Design review of a minibinder against a putative restriction endonuclease domain

The starting design was a helical minibinder of 70 residues that laid its first two helices against the target, a putative restriction endonuclease domain-containing protein from Gammaproteobacteria. Every structure was predicted and every binding outcome inferred from those structures, with nothing measured.

Target sequence: MGSLNHSLIQAQLTRLLPDENFTIAVELSLDVSQTDLSQFGLKVKEELKPDISLYEETYEPNPREDIVKMSKMPSLAIEILSPTQGFNDIFPKFKAYFALGVKSCWLVTPALESVAVYSVGQYKPYDIAHDTEVIDETLNIRLPPQKIFRKKKVGKLD

Starting binder sequence: NELEIFKETFEYNKNMYEAAKAKEKTGDPKMAKAIRKVLKKELKSLKEYLKKHPPDTKELEKKIDEILNE

Modelled complex:
């Protein structure tokens, strides 16, 4: 279940992620029918539906043919932590994503205003207090965390 | 190496927890307490994960417990 912070940050990330020659999909279910997810500590028929998926290919809406579960895995899967979730809910999904061929996973933690970038064998956290950029070296993505978490100066700008 | 990723995850959460603890006395105590509460919840969830998926995680679990029991 989402939350206001989850929704606001999800929307902001879709605006900030690169979109030239990429496709950004929101809550797109992945076709995992050929994988036993219990090996990762998930339910056998768990739905894998990243909050945000990035594909290194262009996909356009097709009114004649709609894909309900995507068989091609994204290059990036982003999970935005809801208030009821923790590492025990997220790490099993990241293990499954990597086993399925996803290149990078981001864990976004709104309460800490942080983004942790995971790739196979690597982990690098970023936050608004210590960092000027979130960096995904695998996908060559750089985003300022201040924009992701919508930090503003004291007082409103009009 | 998964164990190294878990250790780095712990160290990041620990450092943020200690920074928030220090700021309770000199800054915004309501915000600092809220951040510490989130970090304890995150560390508890990490411990639950480690218990289910050990490569030898006993030492790390003990370090997590030191923070949770403060």
């Amino acid at each position: 279940m989402g939350s206001l912070n989850h929704s606001l940050i999800q929307a902001q990330l879709t605006r900030l992620l690169p979109d030239e020659n990429f496709t950004i999909a929101v809550e797109l279910s992945l076709d995992v029918s050929q994988t036993d997810l219990s090996q990762f500590g998930l339910k056998v028929k768990e739905e894998l539906k990243p909050d945000i998926s990035l594909y290194e290919e262009t996909y356009e809406p097709n009114p004649r043919e709609d894909i309900v579960k995507m068989s091609k895995m994204p290059s990036l899967a982003i999970e935005i932590l809801s208030p009821t979730q923790g590492f025990n809910d997220i790490f099993p999904k990241f293990k499954a994503y990597f086993a399925l061929g996803v290149k990078s996973c981001w864990l976004v933690t709104p309460a800490l205003e942080s983004v942790a970038v995971y790739s196979v064998g690597q982990y690098k956290p970023y936050d608004i207090a210590h960092d000027t950029e979130v960096i995904d070296e695998t996908l060559n993505i750089r985003l300022p965390p201040q924009k992701i978490f919508r930090k503003k100066k004291v007082g409103k700008l009009d | 190496n998964e164990l190294e990723i878990f250790k780095e995850t712990f160290e990041y959460n620990k450092n943020m927890y200690e920074a928030a603890k220090a700021k309770e006395k000199t800054g915004d105590p309501k915000m600092a307490k809220a951040i510490r509460k989130v970090l304890k919840k995150e560390l508890k969830s990490l411990k639950e994960y480690l218990k289910k998926h050990p490569p030898d995680t006993k030492e790390l679990e003990k370090k997590i417990d030191e923070i949770l029991n403060e």

On the binder's first helix, F6 and T9 rested on target F91 and F87, I5 and E8 lay along target Y123, and Y12 reached target P125 and D127. Binder E2 formed a salt bridge with target K95. On the second helix, binder L46 met target F87, while Y49 covered target N88, F91 and P92. Binder M16, V38 and L39 gathered around target L112, and binder K41 and S45 made hydrogen bonds to the target backbone. This design was the first running best.

With L46→Y, the target was predicted to find the binder a far looser partner. The leucine had rested against target F87, and the mutant could not be placed reliably on the target. A larger, more rigid ring may not have fitted the space.

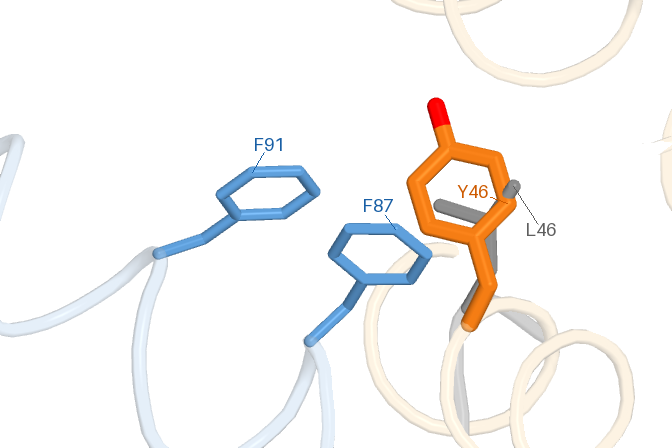
L46→Y laid onto the earlier pose near target F87 and F91, with the old side chain gray, the new one orange and target residues blue. Here and below, any dashes link polar atoms that lie close in one sampled model; the text follows the consensus of the predictions, so the two can differ.

Y12→M + M16→Y + E42→T + Y49→N appeared severely detrimental to predicted binding, and no dependable complex emerged. The replacements removed the tyrosines that met target P125, D127, F91 and P92, and altered the side chain on target L112. No single one could be blamed.

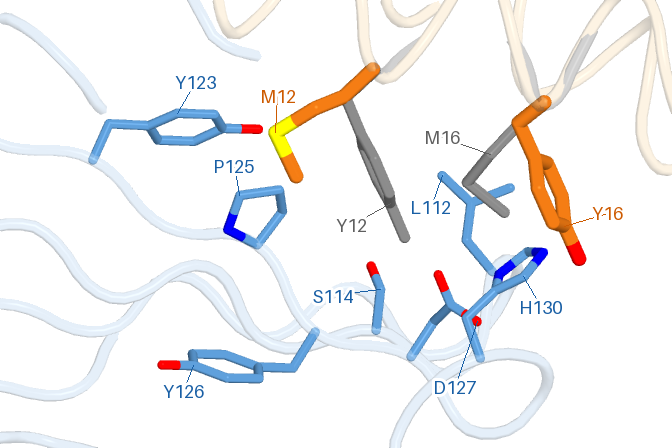
M16→Y and Y12→M laid onto the earlier pose near target L112, P125 and D127.

When introduced into the binder, L46→M impaired modelled binding. Methionine still touched target F87, but binder T9 moved from F87 to Y123, while binder E2 gained contact with target F91 and Y49 a hydrogen bond to target K95. The flexible chain perhaps seated the helices less well than leucine.

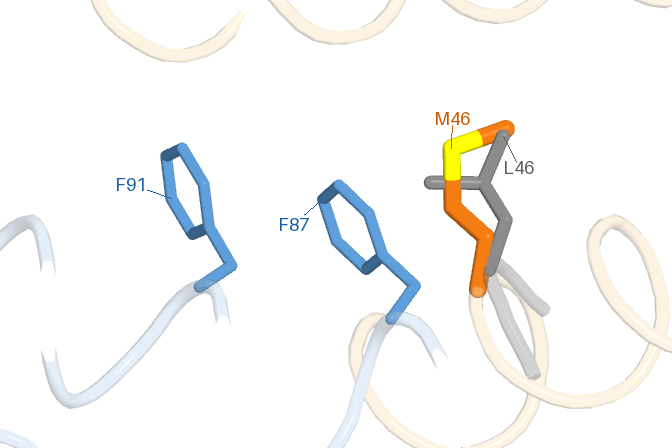
L46→M beside target F87 and F91.

L46→V was expected to make the binder a much looser partner, and its position on the target became uncertain. Valine is shorter and less suited to a helix, so it may have fallen short of target F87. Hydrophobicity alone did not seem sufficient here.

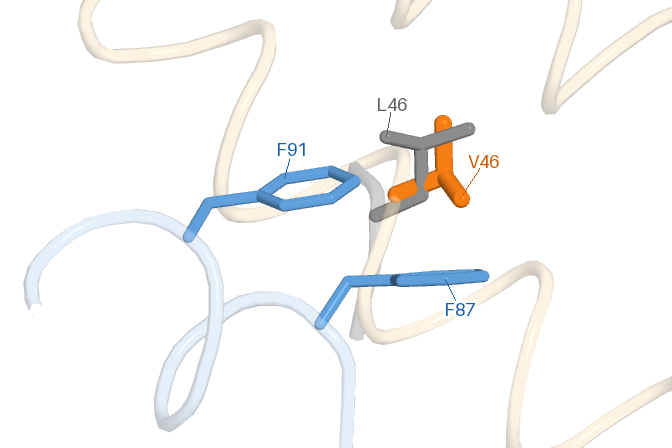
L46→V laid onto the earlier pose near target F87 and F91.

Y12→M + M16→L + E48→Y + Y49→D appeared highly detrimental in the prediction, which settled on no clear arrangement. Both interface tyrosines were again removed, along with the original side chains on target L112 and N88. An aspartate at binder position 49 probably suited target F91 and P92 poorly, though it was not tested alone.

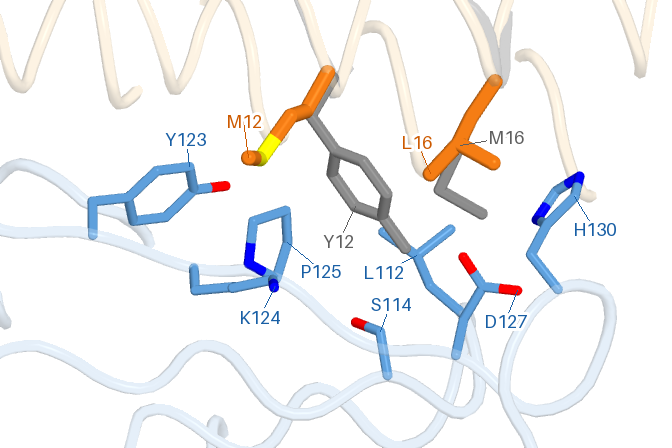
Y12→M and M16→L laid onto the earlier pose near target L112, P125 and D127.

Introducing E8→G impaired predicted binding. The glutamate had lain against target Y123, which glycine only grazed. The lost side chain, or glycine's tendency to loosen a helix, could have accounted for the cost.

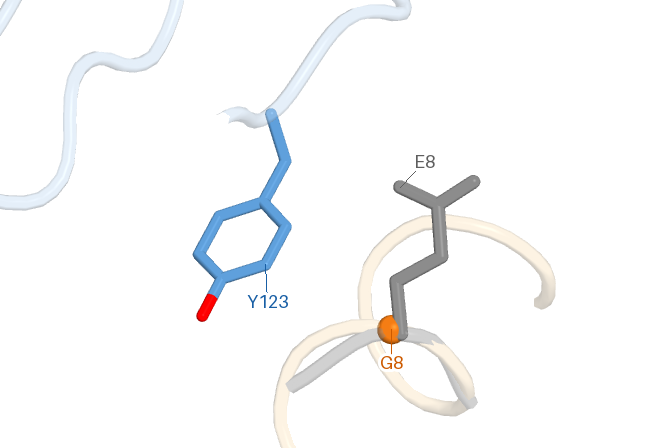
E8→G beside target Y123.

With L46→K, the target was expected to find the binder a far looser partner. No trustworthy binding mode replaced the one with leucine on target F87, plausibly because a charge was unwelcome beside that ring.

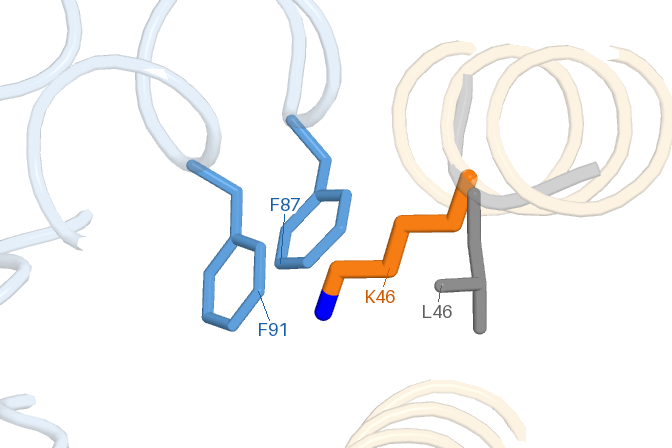
L46→K near target F87 and F91.

I35→V + L39→F + E48→F + Y49→H appeared strongly detrimental to computed binding and left the complex ill defined. The replacements disturbed both ends of the second helix's contact surface, at target L112 and at target N88, F91 and P92. Like the other failed combinations, this mutant lacked binder Y49, which implicated that residue without isolating it.

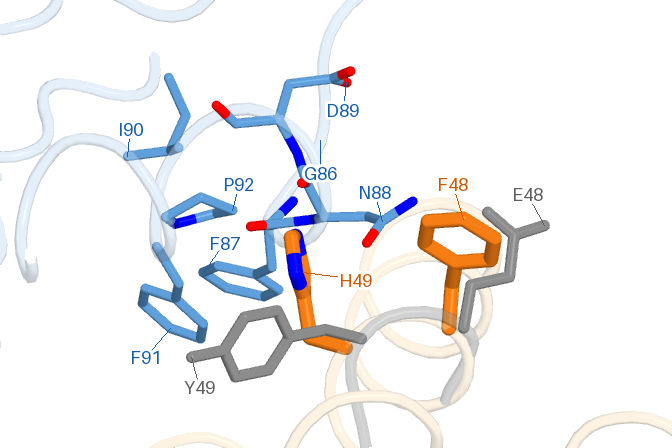
Y49→H and E48→F laid onto the earlier pose near target N88, F91 and P92.

When introduced, N13→H improved predicted binding, and the mutant became the running best. Asparagine had only brushed target F87, whereas histidine packed against it. The imidazole ring probably offered the phenyl ring a broader surface than the small amide had.

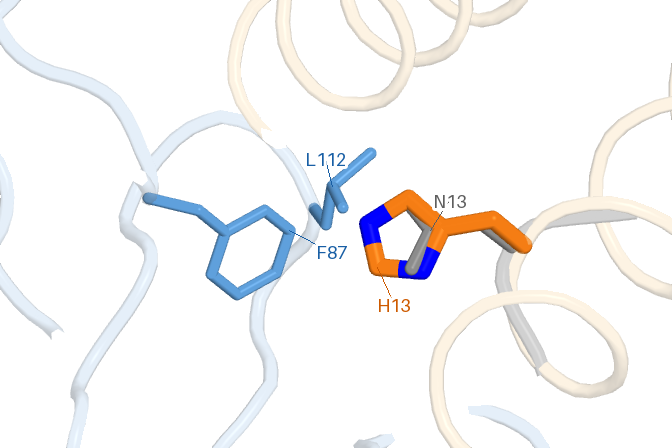
N13→H beside target F87 and L112.

Y12→E was predicted to make a much looser partner of the running best. The tyrosine had rested on target P125 and hydrogen-bonded to D127. The glutamate instead met target F91 and formed a salt bridge with K95, and binder E48 left target N88. Repulsion from D127 may have pushed the binder into this different pose.

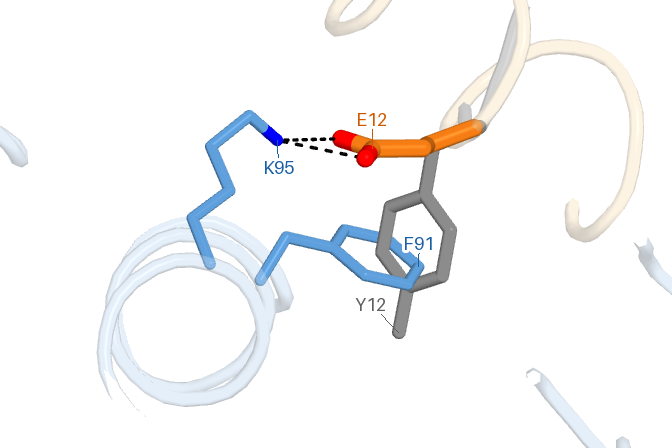
Y12→E near target F91 and K95, with the old binder laid onto the new pose.

T9→V appeared beneficial to modelled binding and was carried forward with H13. Valine kept the threonine's contact with target F87 and added target Y123. Exchanging a hydroxyl for a methyl group preserved the shape and likely suited these aromatic surroundings better.

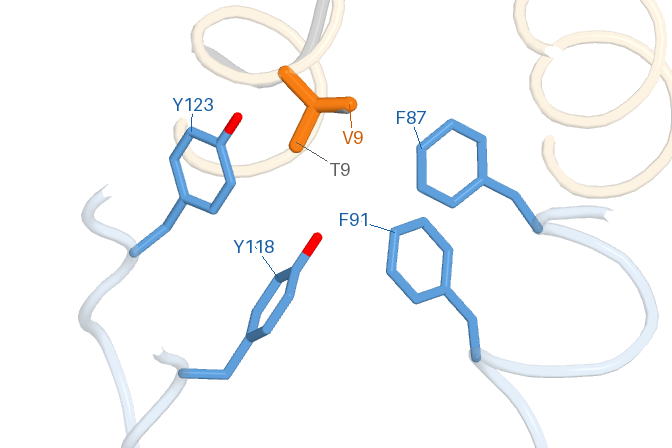
T9→V among target F87, F91, Y118 and Y123.

I35→T had essentially no effect on predicted binding and was not kept. Both side chains made only glancing contact with target L112, so a polar group at this margin apparently cost little.

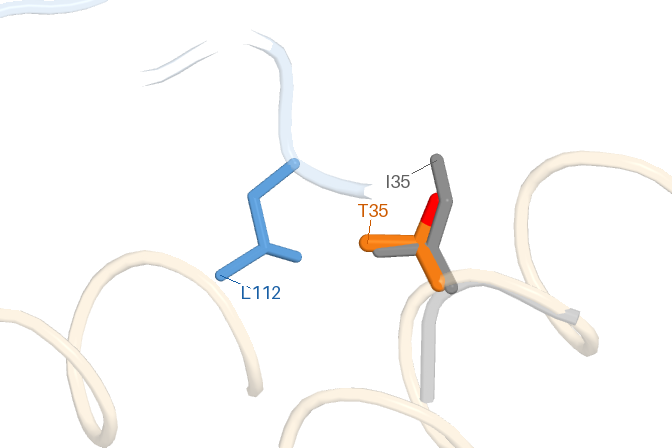
I35→T near target L112.

With E66→A, the target was predicted to find the binder an unchanged partner, and the running best stood. The position lay on the third helix, where neither residue made lasting contact with the target.

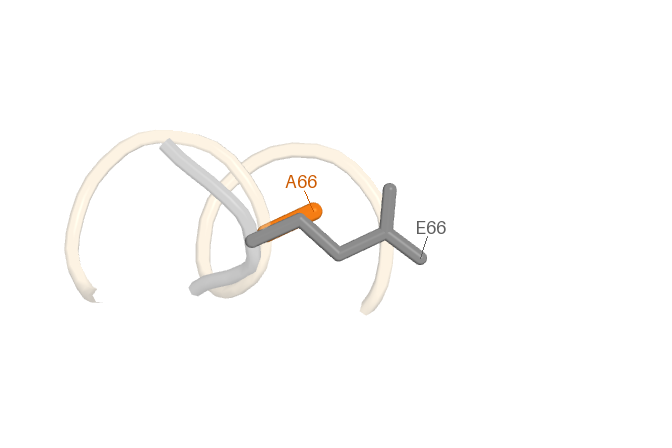
E66→A, with no target residue close enough to be drawn.

E8→G, now made alongside V9 and H13, appeared inconsequential for computed binding and was not adopted. Contact between position 8 and target Y123 faded as before, while binder E2 regained a salt bridge with target K95. That bridge, or V9's hold on Y123, may have offset the earlier cost.

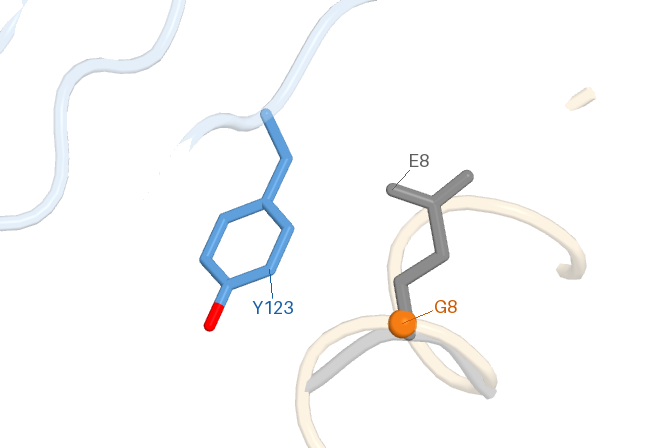
E8→G next to target Y123.

When introduced, A19→E left predicted binding about the same, so the running best did not change. Alanine had not reached the target, and glutamate made a hydrogen bond to target H130. At the edge of the interface, such a bond may have offered little over one to water.

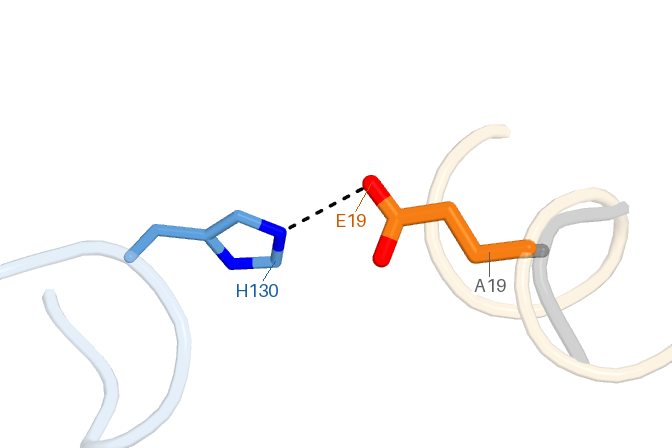
A19→E beside target H130.

L46→K in the improved binder was again expected to make a far looser partner, with no reliable placement on the target. The gains at binder positions 9 and 13 did not make up for exchanging the leucine on target F87 for a charged residue.

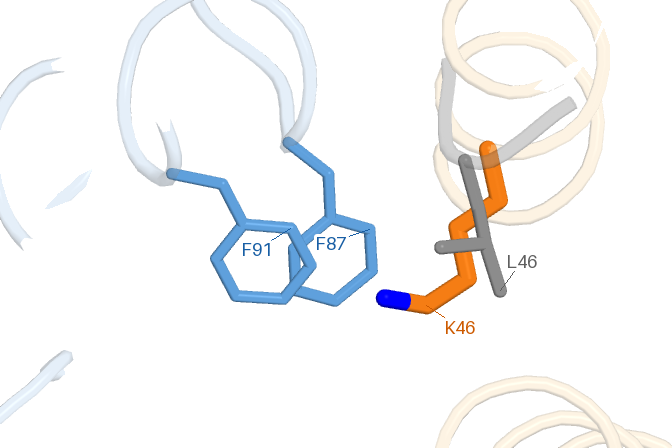
L46→K laid onto the earlier pose near target F87 and F91.

K41→D appeared inconsequential for modelled binding and was left out. The lysine's hydrogen bond to the backbone of target P83 disappeared, while binder E42 settled against target F87. The bond was either dispensable or balanced by that new contact.

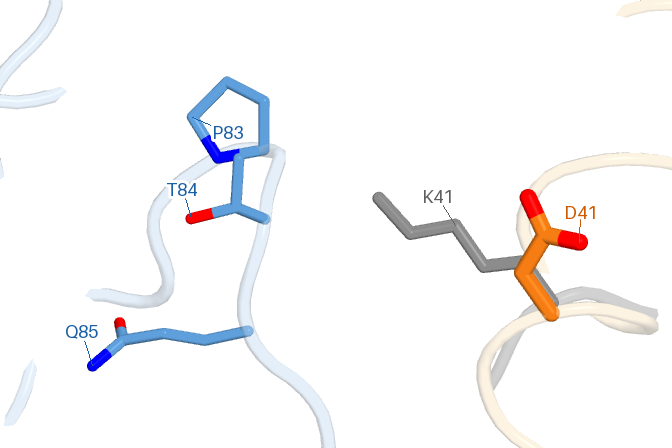
K41→D near target P83, T84 and Q85.

Together, F6→M + F10→Y + Y12→K + T57→A had little effect on predicted binding, and the mutant was not retained. Methionine stayed on target F91, and positions 10 and 57 remained clear of the target. Lysine kept the contact with target P125 and replaced the hydrogen bond to D127 with a salt bridge, a contrast with glutamate that suggested charge mattered here. Binder E2 also paired with target K95, and binder S45 gained contact with target F87.

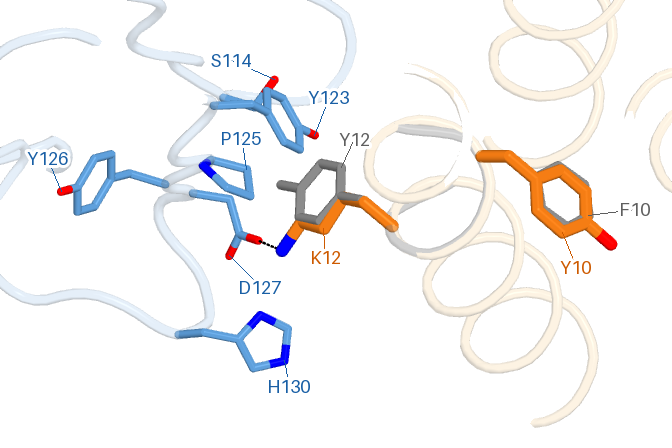
Y12→K and F10→Y, with target Y123, P125, D127 and H130 among the residues drawn.

With F6→M + A19→E + E42→L + E61→I, the target was predicted to find the binder a tighter partner, and this mutant became the running best. Glutamate 42 had only skirted target F87 and L112, whereas leucine packed against both. Binder M6 kept target F91, E19 bonded to target H130, and I61 made no steady contact. Elsewhere, binder V9 reached target F91 and E2 engaged target K95, while S45 lost its bond to the backbone of target N88. Since A19→E had been neutral alone and F6→M had been part of a neutral mutant, removing a charge from the hydrophobic patch at position 42 was the likeliest explanation, but it was never isolated.

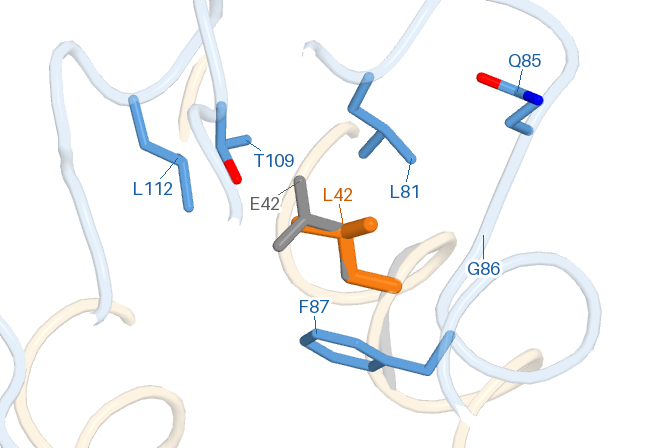
E42→L among target L81, F87, T109 and L112.

That mutant was the best design overall, carrying F6→M + T9→V + N13→H + A19→E + E42→L + E61→I. Its interface was modelled with confidence, and its predicted binding was far better than that of the starting design.

Final binder sequence: NELEIMKEVFEYHKNMYEEAKAKEKTGDPKMAKAIRKVLKKLLKSLKEYLKKHPPDTKELIKKIDEILNE

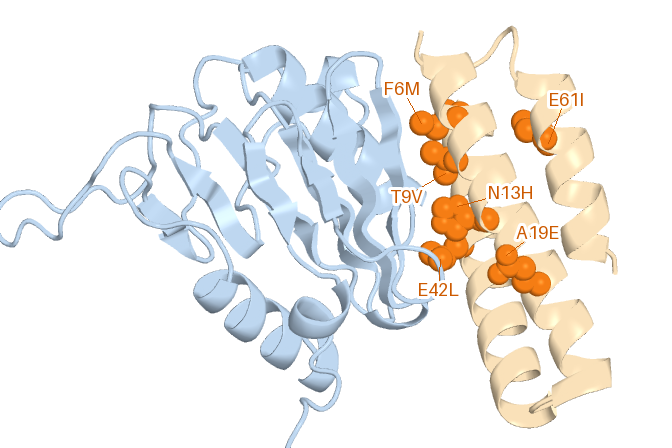
The whole final complex, with the target pale blue, the binder pale orange and side chains that differ from the start as orange spheres.

The predictions favored a binder that enclosed target F87 with closely fitting, largely nonpolar side chains: valine at 9, histidine at 13, leucine at 46 and probably leucine at 42. Position 46 was especially demanding, since larger, smaller, more flexible and charged residues all fared worse. Around that center, the favored designs kept phenylalanine or methionine at 6 on target F91, I5 along target Y123, and hydrophobic residues at 16, 38 and 39 on target L112. Y49, over target N88, F91 and P92, looked worth preserving, although the evidence came only from combined replacements.

At binder position 12, the predictions favored a side chain able to lie on target P125 and donate a hydrogen bond to D127, meaning tyrosine or possibly lysine. They argued against an acid there, against replacing L46 and, in the starting background, against glycine at 8. The replacements tried singly at binder positions 19, 35, 41 and 66 made little difference, and the clearest predicted gains came from closer packing on the target's aromatic patch.